# Shaping an antibody Fv against a Bradyrhizobium DUF6894 protein

Target, a DUF6894 domain-containing protein from Bradyrhizobium: MPRYHFHIMDGKAGLDHHGTELADLNAAKEEAVKLAGEVLRESKPGDIWEIKSWKLLVNGYPSPEAGRTYFTLALSATDDVST

Starting Fv, numbered sequentially along each chain: VH: EVQLVESGGGLVQPGGSLRLSCAASGFSIKIYIINWVRQAPGKGLEWVGEIGIMVSNYTTHYAESVKGRFTISRDDSKNSLYLQMNSLKTEDTAVYYCARELGYGEGLLRSGGDGPPWGQGTTVTVSS VL: DIVMTQTPLSLSVTPGQPASISCKSSQSLQIGENYNLLNWVLQKPGQSPQRLIYEGSNRDSGVPDRFSGSGSGTDFTLKISRVEAEDVGVYYCMQILDLSTFGQGTKLEIK

The predicted pose of the binder on its target:
Amino acid sequence: MPRYHFHIMDGKAGLDHHGTELADLNAAKEEAVKLAGEVLRESKPGDIWEIKSWKLLVNGYPSPEAGRTYFTLALSATDDVST
Amino acid sequence: EVQLVESGGGLVQPGGSLRLSCAASGFSIKIYIINWVRQAPGKGLEWVGEIGIMVSNYTTHYAESVKGRFTISRDDSKNSLYLQMNSLKTEDTAVYYCARELGYGEGLLRSGGDGPPWGQGTTVTVSS
Amino acid sequence: DIVMTQTPLSLSVTPGQPASISCKSSQSLQIGENYNLLNWVLQKPGQSPQRLIYEGSNRDSGVPDRFSGSGSGTDFTLKISRVEAEDVGVYYCMQILDLSTFGQGTKLEIK
Repeated sequence: MPRYHFHIMDGKAGLDHHGTELADLNAAKEEAVKLAGEVLRESKPGDIWEIKSWKLLVNGYPSPEAGRTYFTLALSATDDVST
Repeated sequence: EVQLVESGGGLVQPGGSLRLSCAASGFSIKIYIINWVRQAPGKGLEWVGEIGIMVSNYTTHYAESVKGRFTISRDDSKNSLYLQMNSLKTEDTAVYYCARELGYGEGLLRSGGDGPPWGQGTTVTVSS
Repeated sequence: DIVMTQTPLSLSVTPGQPASISCKSSQSLQIGENYNLLNWVLQKPGQSPQRLIYEGSNRDSGVPDRFSGSGSGTDFTLKISRVEAEDVGVYYCMQILDLSTFGQGTKLEIK
């Protein structure tokens, strides 16, 4: 089974150097959505508005700096006020 | 407030068993790696094991000194971890801490306030 | 196992003076160009441990800026630019690359 690494790319985050074996890319996308959902559900209300974004990069390497990115899942919050 | 509270320590004879608890509040155990770390009297810190996050299906890893004797488990309904310790030896005598490590909420949940919490510890004494 | 070796094992420092603690690993803790999987942990007398530095050089929030971490690969340093009385305790380096391990600890005392 391919190994997928789920890295956080918000500048403070954490490297997924171990990775996880999953059946395929669709399985990795499903886990990414579940992870993002849990992060939002368990975070304190308003945290996304303070940091503005949270980004997950998924590749096949222990570092987000190496190799090809399979996909990115991003959550963002923007105050877009037209004056 | 982010908090970890260990419990379940006590006096036990060699060969006995004990289950420690680590109750978490203010964060989800699903999205942070949680370590068990111990400290024998007058000694340094020793990593015991870890439980991973949800994308890994909560995979566990153990120090060689405890592998096969200790098991980490979780109960999501209580946001708690457990350390099941079997076949205890006198060299297992220590204060046991649970500690939150790297997690997926670092940038979102914590803007760099407190470091990851360590509990206050629970004491295990293995003595004849 | 990755072996972590700290030097010195004890330090006695006059308040206001700098302190430096070295940590060497038996294998590289570096992942890619920018990630070093090493933490610094302080245990003050009678207290639980607390993380000071993560990923080699990043201070946790609330950690005074007189603490700094540097190094990469196998060689890491924790520096305290001006030691204060509250800094007494035992300092550990900890690798988190594989089956986490601690250094032996460095006891910092005020003389």

All structures and binding outcomes here are computed predictions, not measurements.

## The target helix and the Glu65 loop

Does predicted binding drop with VH lysine 30 to glycine, VH leucine 102 to asparagine and VL glycine 32 to lysine?

Result: Yes, sharply, so the starting design remains the current lead. VL Lys32 gains a salt bridge to target Glu65, but VH Gly30 loses one to Glu38 on the target helix. The pose shifts, and VH Leu108 leaves target Val39, Ser43 and Ile48.

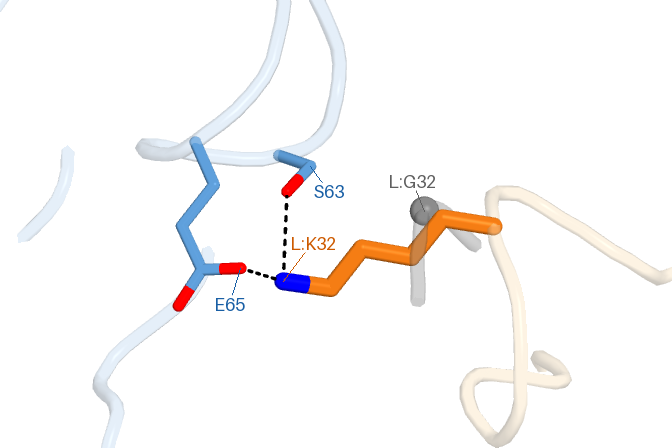
VL glycine 32 to lysine near target Ser63 and Glu65, with the old residue gray, the new orange and the target's blue. Here and below, any dashes link polar atoms that lie close in one sampled model; the text goes by what most predictions agree on, which may be fewer bonds.

Is binding better or worse with VH valine 55 to alanine, VH tyrosine 104 to arginine and VL tyrosine 35 to asparagine?

Result: Far worse, by prediction. Previously, VH Val55 and Tyr104 covered target Phe6 and Leu35, while VL Tyr35 lay against target Leu15 and Pro64. Lost hydrophobic packing is a plausible cause, but the variant has no reliable pose to inspect.

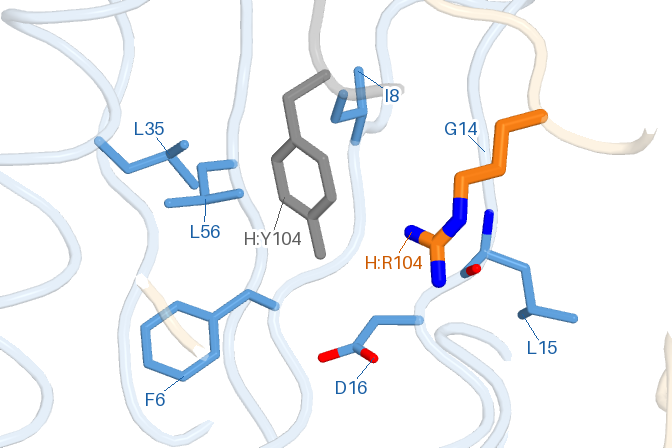
VH tyrosine 104 to arginine, overlaid on the earlier pose, near target Phe6, Ile8 and Leu35.

What is your call on VH tyrosine 58 to phenylalanine with VL asparagine 34 to arginine: keep, cut or indifferent?

Result: Indifferent; predicted binding is flat, so neither is carried forward. VL Arg34 replaces a hydrogen bond to target Glu65 with a salt bridge, perhaps an even trade. VH position 58 makes no lasting contact either way.

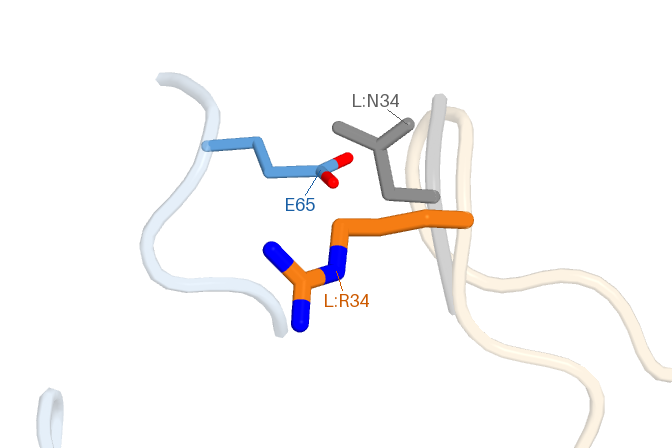
VL asparagine 34 to arginine beside target Glu65.

## The VH loops and their VL neighbors

Does predicted binding fall with VH glycine 107 to leucine, VH leucine 108 to histidine and VL leucine 97 to serine?

Result: No, it holds steady, and the current lead stays. VH His108 retains only target Ser43 from a broad patch, but VH Leu107 takes over target Ile51 and Trp54, which may compensate. VL Ser97 loses a backbone hydrogen bond to target His17.

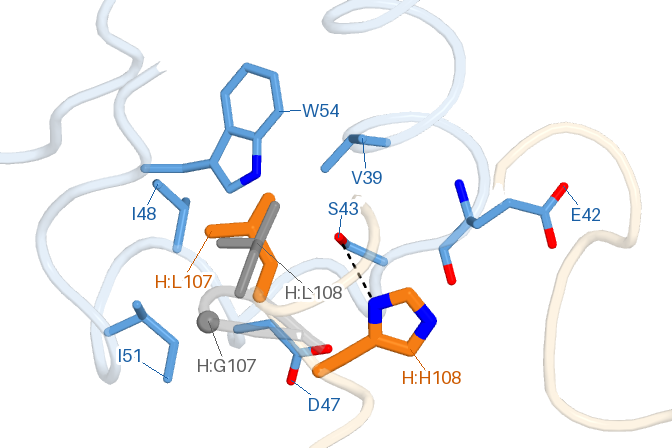
VH glycine 107 to leucine and leucine 108 to histidine near target Ser43, Ile51 and Trp54, with the old binder overlaid on the new pose.

Does binding get better or worse with VH serine 28 to asparagine and VH leucine 109 to glutamate?

Result: Most likely neither, the prediction says, and both are set aside. VH Asn28 preserves the hydrogen bond to target Glu38 and the contact with Glu42. VH Glu109 gives up target Ser43 and only grazes Glu42.

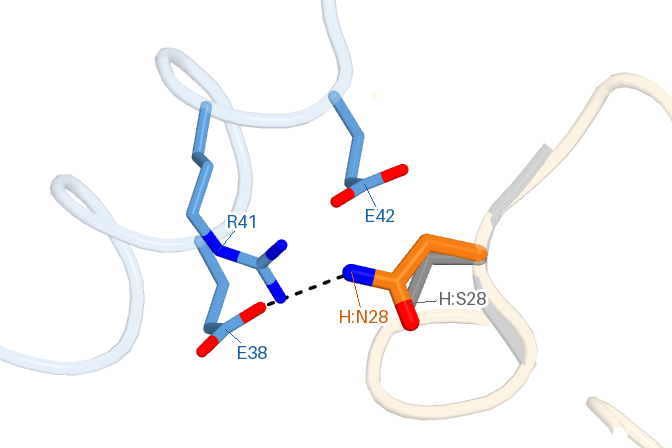
VH serine 28 to asparagine near target Glu38, Arg41 and Glu42.

Keep, cut or indifferent: VH isoleucine 31 to tyrosine with VL asparagine 34 to histidine?

Result: Cut; predicted binding worsens greatly. VH Ile31 sat against target Glu38 and Val39, and VL Asn34 hydrogen-bonded to target Glu65. Tyrosine may be too bulky beside the helix, but no dependable pose emerges to support that guess.

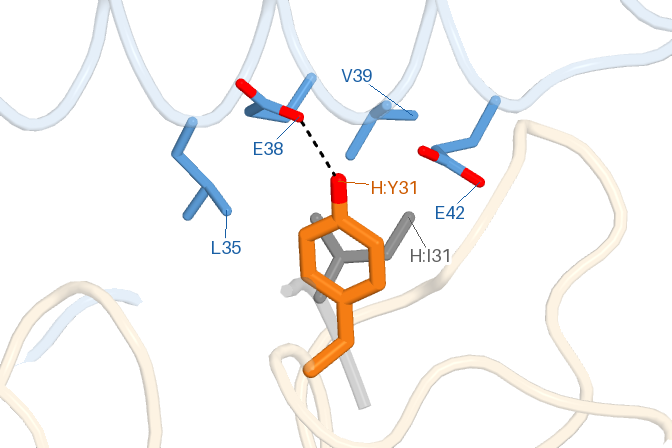
VH isoleucine 31 to tyrosine near target Leu35, Glu38 and Val39.

Does predicted binding drop with VH serine 56 to histidine, VH tyrosine 104 to asparagine and VH serine 111 to aspartate?

Result: No, it stays level, and the current lead is unchanged. VH Asn104 abandons the hydrophobic patch of target Phe6, Ile8, Leu35 and Leu56. VH His56 may offset this by hydrogen-bonding to target Asp16 and touching Gly19. VH Asp111 makes no steady contact.

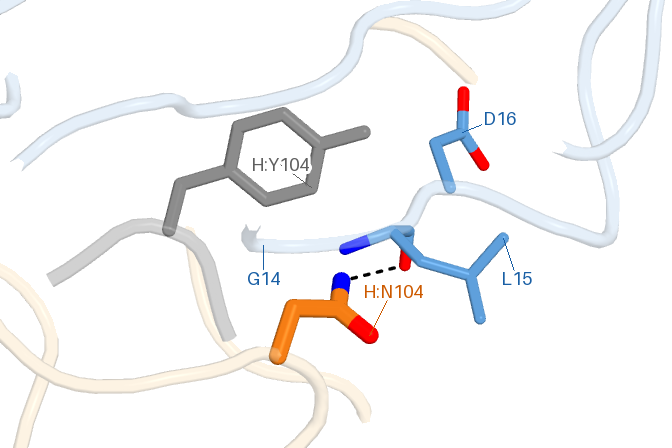
VH tyrosine 104 to asparagine near target Gly14, Leu15 and Asp16, with the old binder overlaid on the new pose.

Is binding better or worse with VH glycine 107 to valine, VH leucine 109 to arginine and VL glycine 32 to serine?

Result: Better, by prediction, and this variant becomes the current lead. Both glycines only skimmed the target. Now VH Val107 rests on target Lys12, Ala13 and Gly14, and VL Ser32 hydrogen-bonds to target Ser63 and Glu65. These small side chains plausibly fill unused space, outweighing the contact with target Ser43 lost at VH position 109. Elsewhere, VH Glu50 gains a hydrogen bond to target His18.

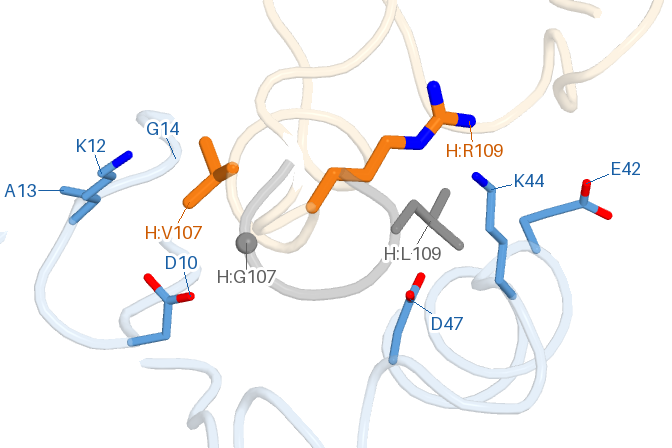
VH glycine 107 to valine and leucine 109 to arginine, with target Lys12, Ala13, Gly14 and Glu42.

## The helix edge, the hydrophobic patch and target His17

What is your call on VH serine 28 to tyrosine, VH lysine 30 to arginine and VL isoleucine 96 to histidine?

Result: Cut; predicted binding worsens. VH Tyr28 reaches target Arg41 but loses the hydrogen bond to Glu38. VH Arg30 forms a salt bridge with target Glu38, yet brings positive charge near Arg41. VL His96 keeps its backbone bond to target His17 without isoleucine's packing.

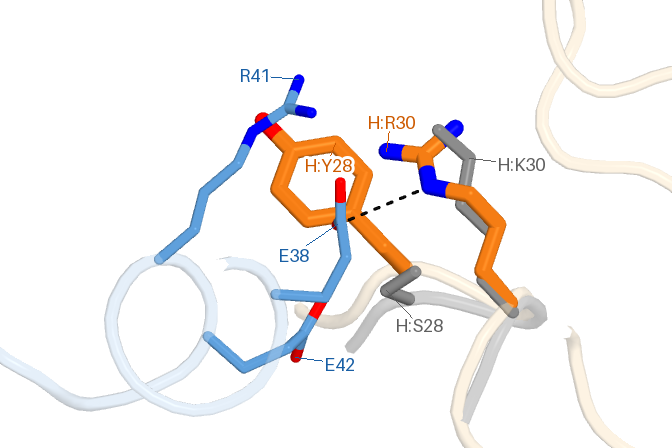
VH serine 28 to tyrosine and lysine 30 to arginine near target Glu38, Arg41 and Glu42.

Does predicted binding fall with VH tyrosine 104 to methionine and VH valine 107 to asparagine?

Result: Yes, it falls. VH Met104 lies along target Phe6, His7 and Ile8, but loses Leu35, Val39 and the hydrogen bond to the Phe6 backbone. VH Asn107 trades target Ala13 and Gly14 for hydrogen bonds with Asp10, apparently too little to compensate.

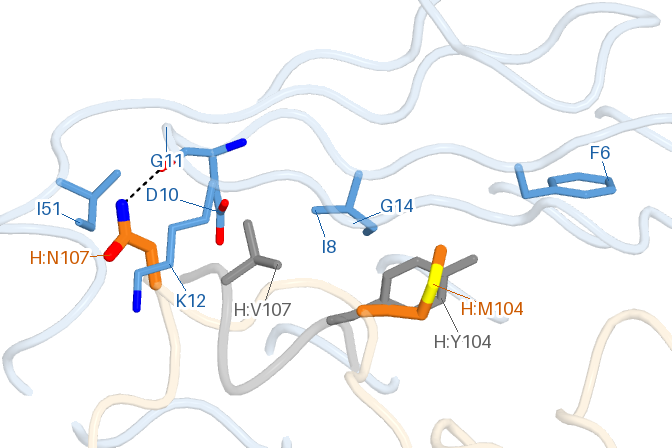
VH tyrosine 104 to methionine and valine 107 to asparagine near target Phe6, Ile8, Asp10 and Lys12.

Does binding get better or worse with VH serine 56 to threonine and VL isoleucine 96 to valine?

Result: Worse, the prediction says. VH Thr56 settles against target Thr20, but the shorter VL Val96 keeps only its backbone bond to target His17, suggesting that isoleucine's extra carbon matters. VL Ile31 also loses its backbone bond to target Tyr61.

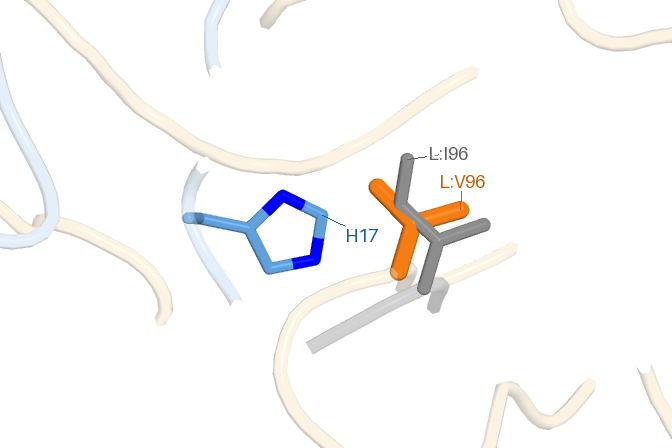
VL isoleucine 96 to valine beside target His17.

Keep, cut or indifferent: VH tyrosine 104 to leucine with VH leucine 108 to methionine?

Result: Cut; modelled binding weakens. VH Leu104 still touches target Ile8 and Leu35, but has no hydroxyl to offer the Phe6 backbone. VH Met108 gains target Val39 while losing Ile8 and Ile51. Hydrophobic character alone seems insufficient for this pair.

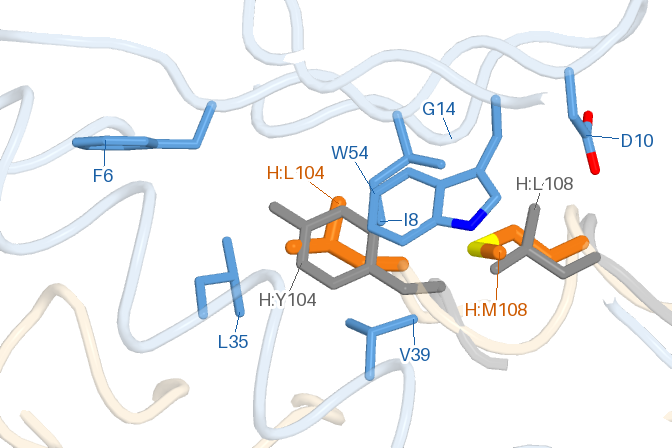
VH tyrosine 104 to leucine and leucine 108 to methionine near target Phe6, Ile8, Leu35 and Trp54.

## Around CDR-H3 and CDR-L1

Does predicted binding drop with VH leucine 102 to arginine, VL asparagine 34 to arginine and VL glycine 56 to alanine?

Result: No, it holds steady, so the current lead stays. VH Arg102 adds a hydrogen bond to the target Ala13 backbone, and VL Arg34 a salt bridge to target Glu65. VL Ala56 makes no steady contact. Losses elsewhere, including VH Val107 against target Lys12 and the VL Ile31 bond to target Tyr61, may cancel the gains.

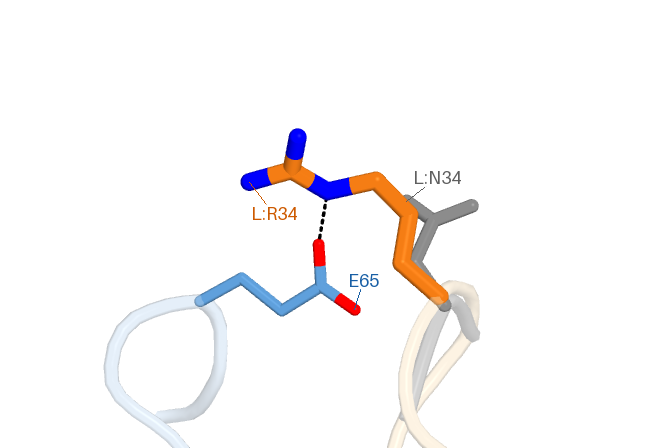
VL asparagine 34 to arginine beside target Glu65.

Is binding better or worse with VH arginine 110 to lysine, VL glutamate 33 to lysine and VL leucine 37 to glutamine?

Result: Worse, by prediction. VH Arg110 held target Asp10 through a salt bridge and a hydrogen bond. Lysine keeps neither, perhaps because it lacks arginine's reach and forked tip. VL Gln37 loses target His17, while VL Lys33 retains its backbone bond to target Glu65.

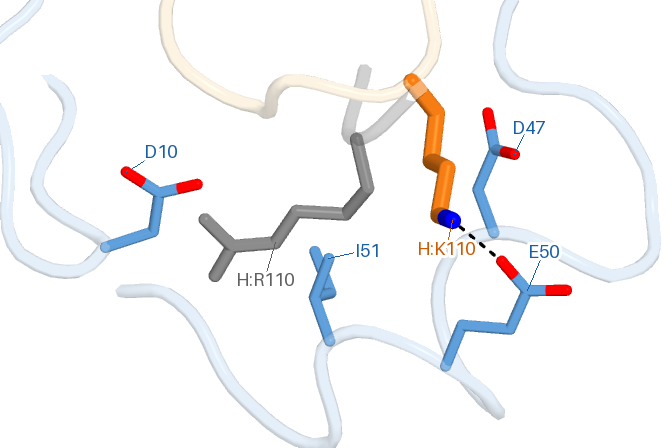
VH arginine 110 to lysine near target Asp10 and Ile51.

What is your call on VH lysine 30 to aspartate, VH tyrosine 104 to phenylalanine and VL isoleucine 31 to leucine?

Result: Cut; predicted binding is far worse. VH Asp30 puts negative charge beside target Glu38. VH Phe104 preserves most of the ring's packing but loses the hydrogen bond to target Phe6, and VL Leu31 loses its backbone bond to target Tyr61. Any of these could contribute.

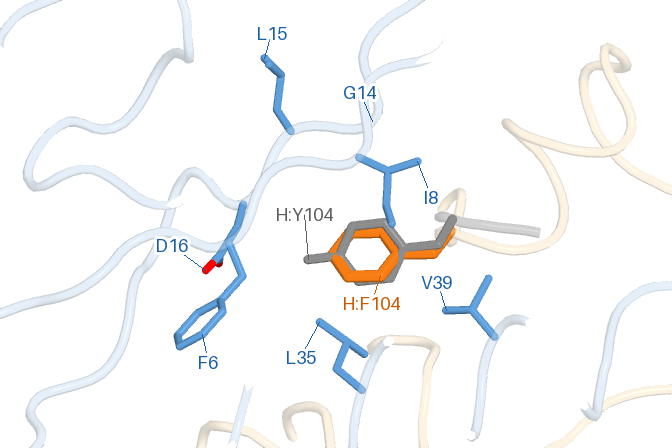
VH tyrosine 104 to phenylalanine near target Phe6, Ile8, Leu35 and Val39.

Does predicted binding fall with VH leucine 102 to arginine and VH glutamate 106 to aspartate?

Result: No, it climbs, and this variant becomes the current lead. VH Arg102 hydrogen-bonds to the target Ala13 backbone, where leucine had no lasting contact. VH position 106 has no steady partner before or after. The same arginine appeared in a neutral variant, so its companions seem to matter and it cannot take sole credit.

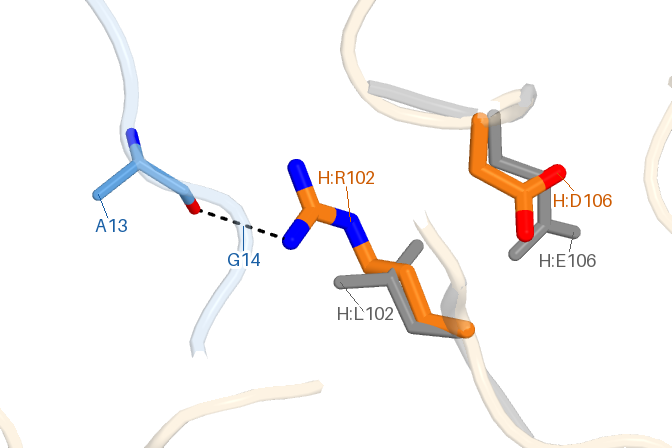
VH leucine 102 to arginine and glutamate 106 to aspartate near target Ala13 and Gly14.

Does binding get better or worse with VH isoleucine 31 to valine, VH arginine 102 to phenylalanine and VL tyrosine 35 to aspartate?

Result: Much worse, the prediction says. VH Val31 no longer reaches target Leu35 or Val39. VH Phe102 touches target Ala13 without the hydrogen bond. VL Asp35 keeps target Leu15 but loses Ala13, Pro64 and Glu65. The cost may be spread across all three sites.

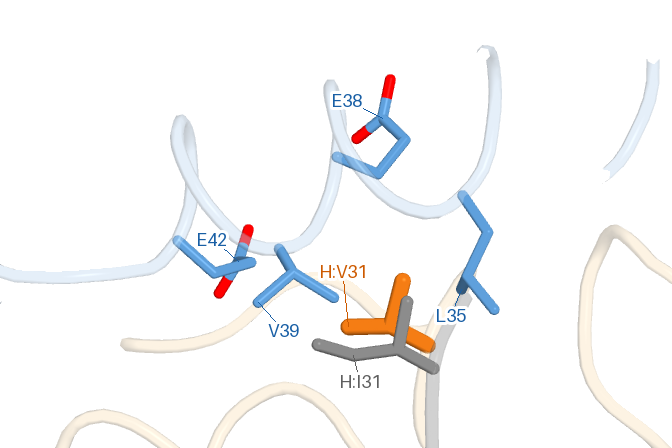
VH isoleucine 31 to valine near target Leu35, Glu38, Val39 and Glu42.

## The whole interface

The best design carries VH leucine 102 to arginine, glutamate 106 to aspartate, glycine 107 to valine and leucine 109 to arginine, plus VL glycine 32 to serine. Its interface is confidently modelled, and its predicted binding is far better than the starting design's.

Final Fv: VH: EVQLVESGGGLVQPGGSLRLSCAASGFSIKIYIINWVRQAPGKGLEWVGEIGIMVSNYTTHYAESVKGRFTISRDDSKNSLYLQMNSLKTEDTAVYYCARERGYGDVLRRSGGDGPPWGQGTTVTVSS VL: DIVMTQTPLSLSVTPGQPASISCKSSQSLQISENYNLLNWVLQKPGQSPQRLIYEGSNRDSGVPDRFSGSGSGTDFTLKISRVEAEDVGVYYCMQILDLSTFGQGTKLEIK

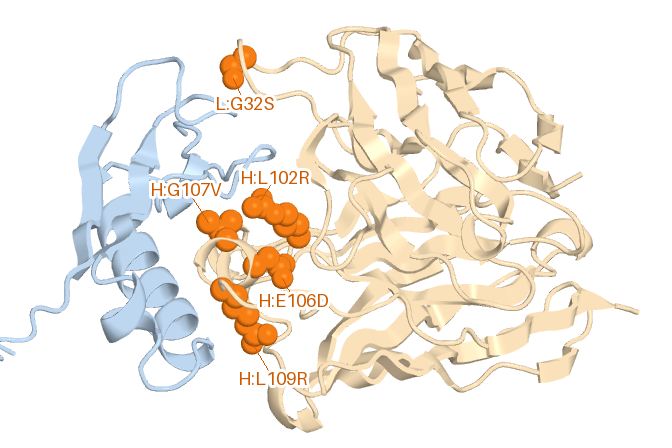
The final complex, with the target pale blue, the binder pale orange and the substituted side chains as orange spheres.

Along the target helix, the predictions favor a small hydrogen-bonding residue at VH 28, lysine at VH 30 near target Glu38, and hydrophobic packing from VH Ile31, Met54 and Val55 around target Leu35. Beside them, VH Tyr104 supplies both a ring for the hydrophobic patch and a hydrogen bond to the target Phe6 backbone. Variants replacing it fare worse, except one that also adds VH His56.

On the target loop from Asp10 to Ala13, they favor compact valine at VH 107 and arginines at VH 102 and 110, with VH Leu108 covering nearby target Ile51 and Trp54. From VL, they favor Leu37 and Ile96 against target His17, Ile31 and Tyr35 on target Pro62 and Pro64, and polar Ser32 and Asn34 at target Glu65.

Since every variant combines substitutions, the warnings are inferences. The predictions argue against placing an acid beside target Glu38, resizing VH Ile31, replacing VL Tyr35 with a small polar residue, or counting on a new salt bridge to repay lost packing and hydrogen bonds.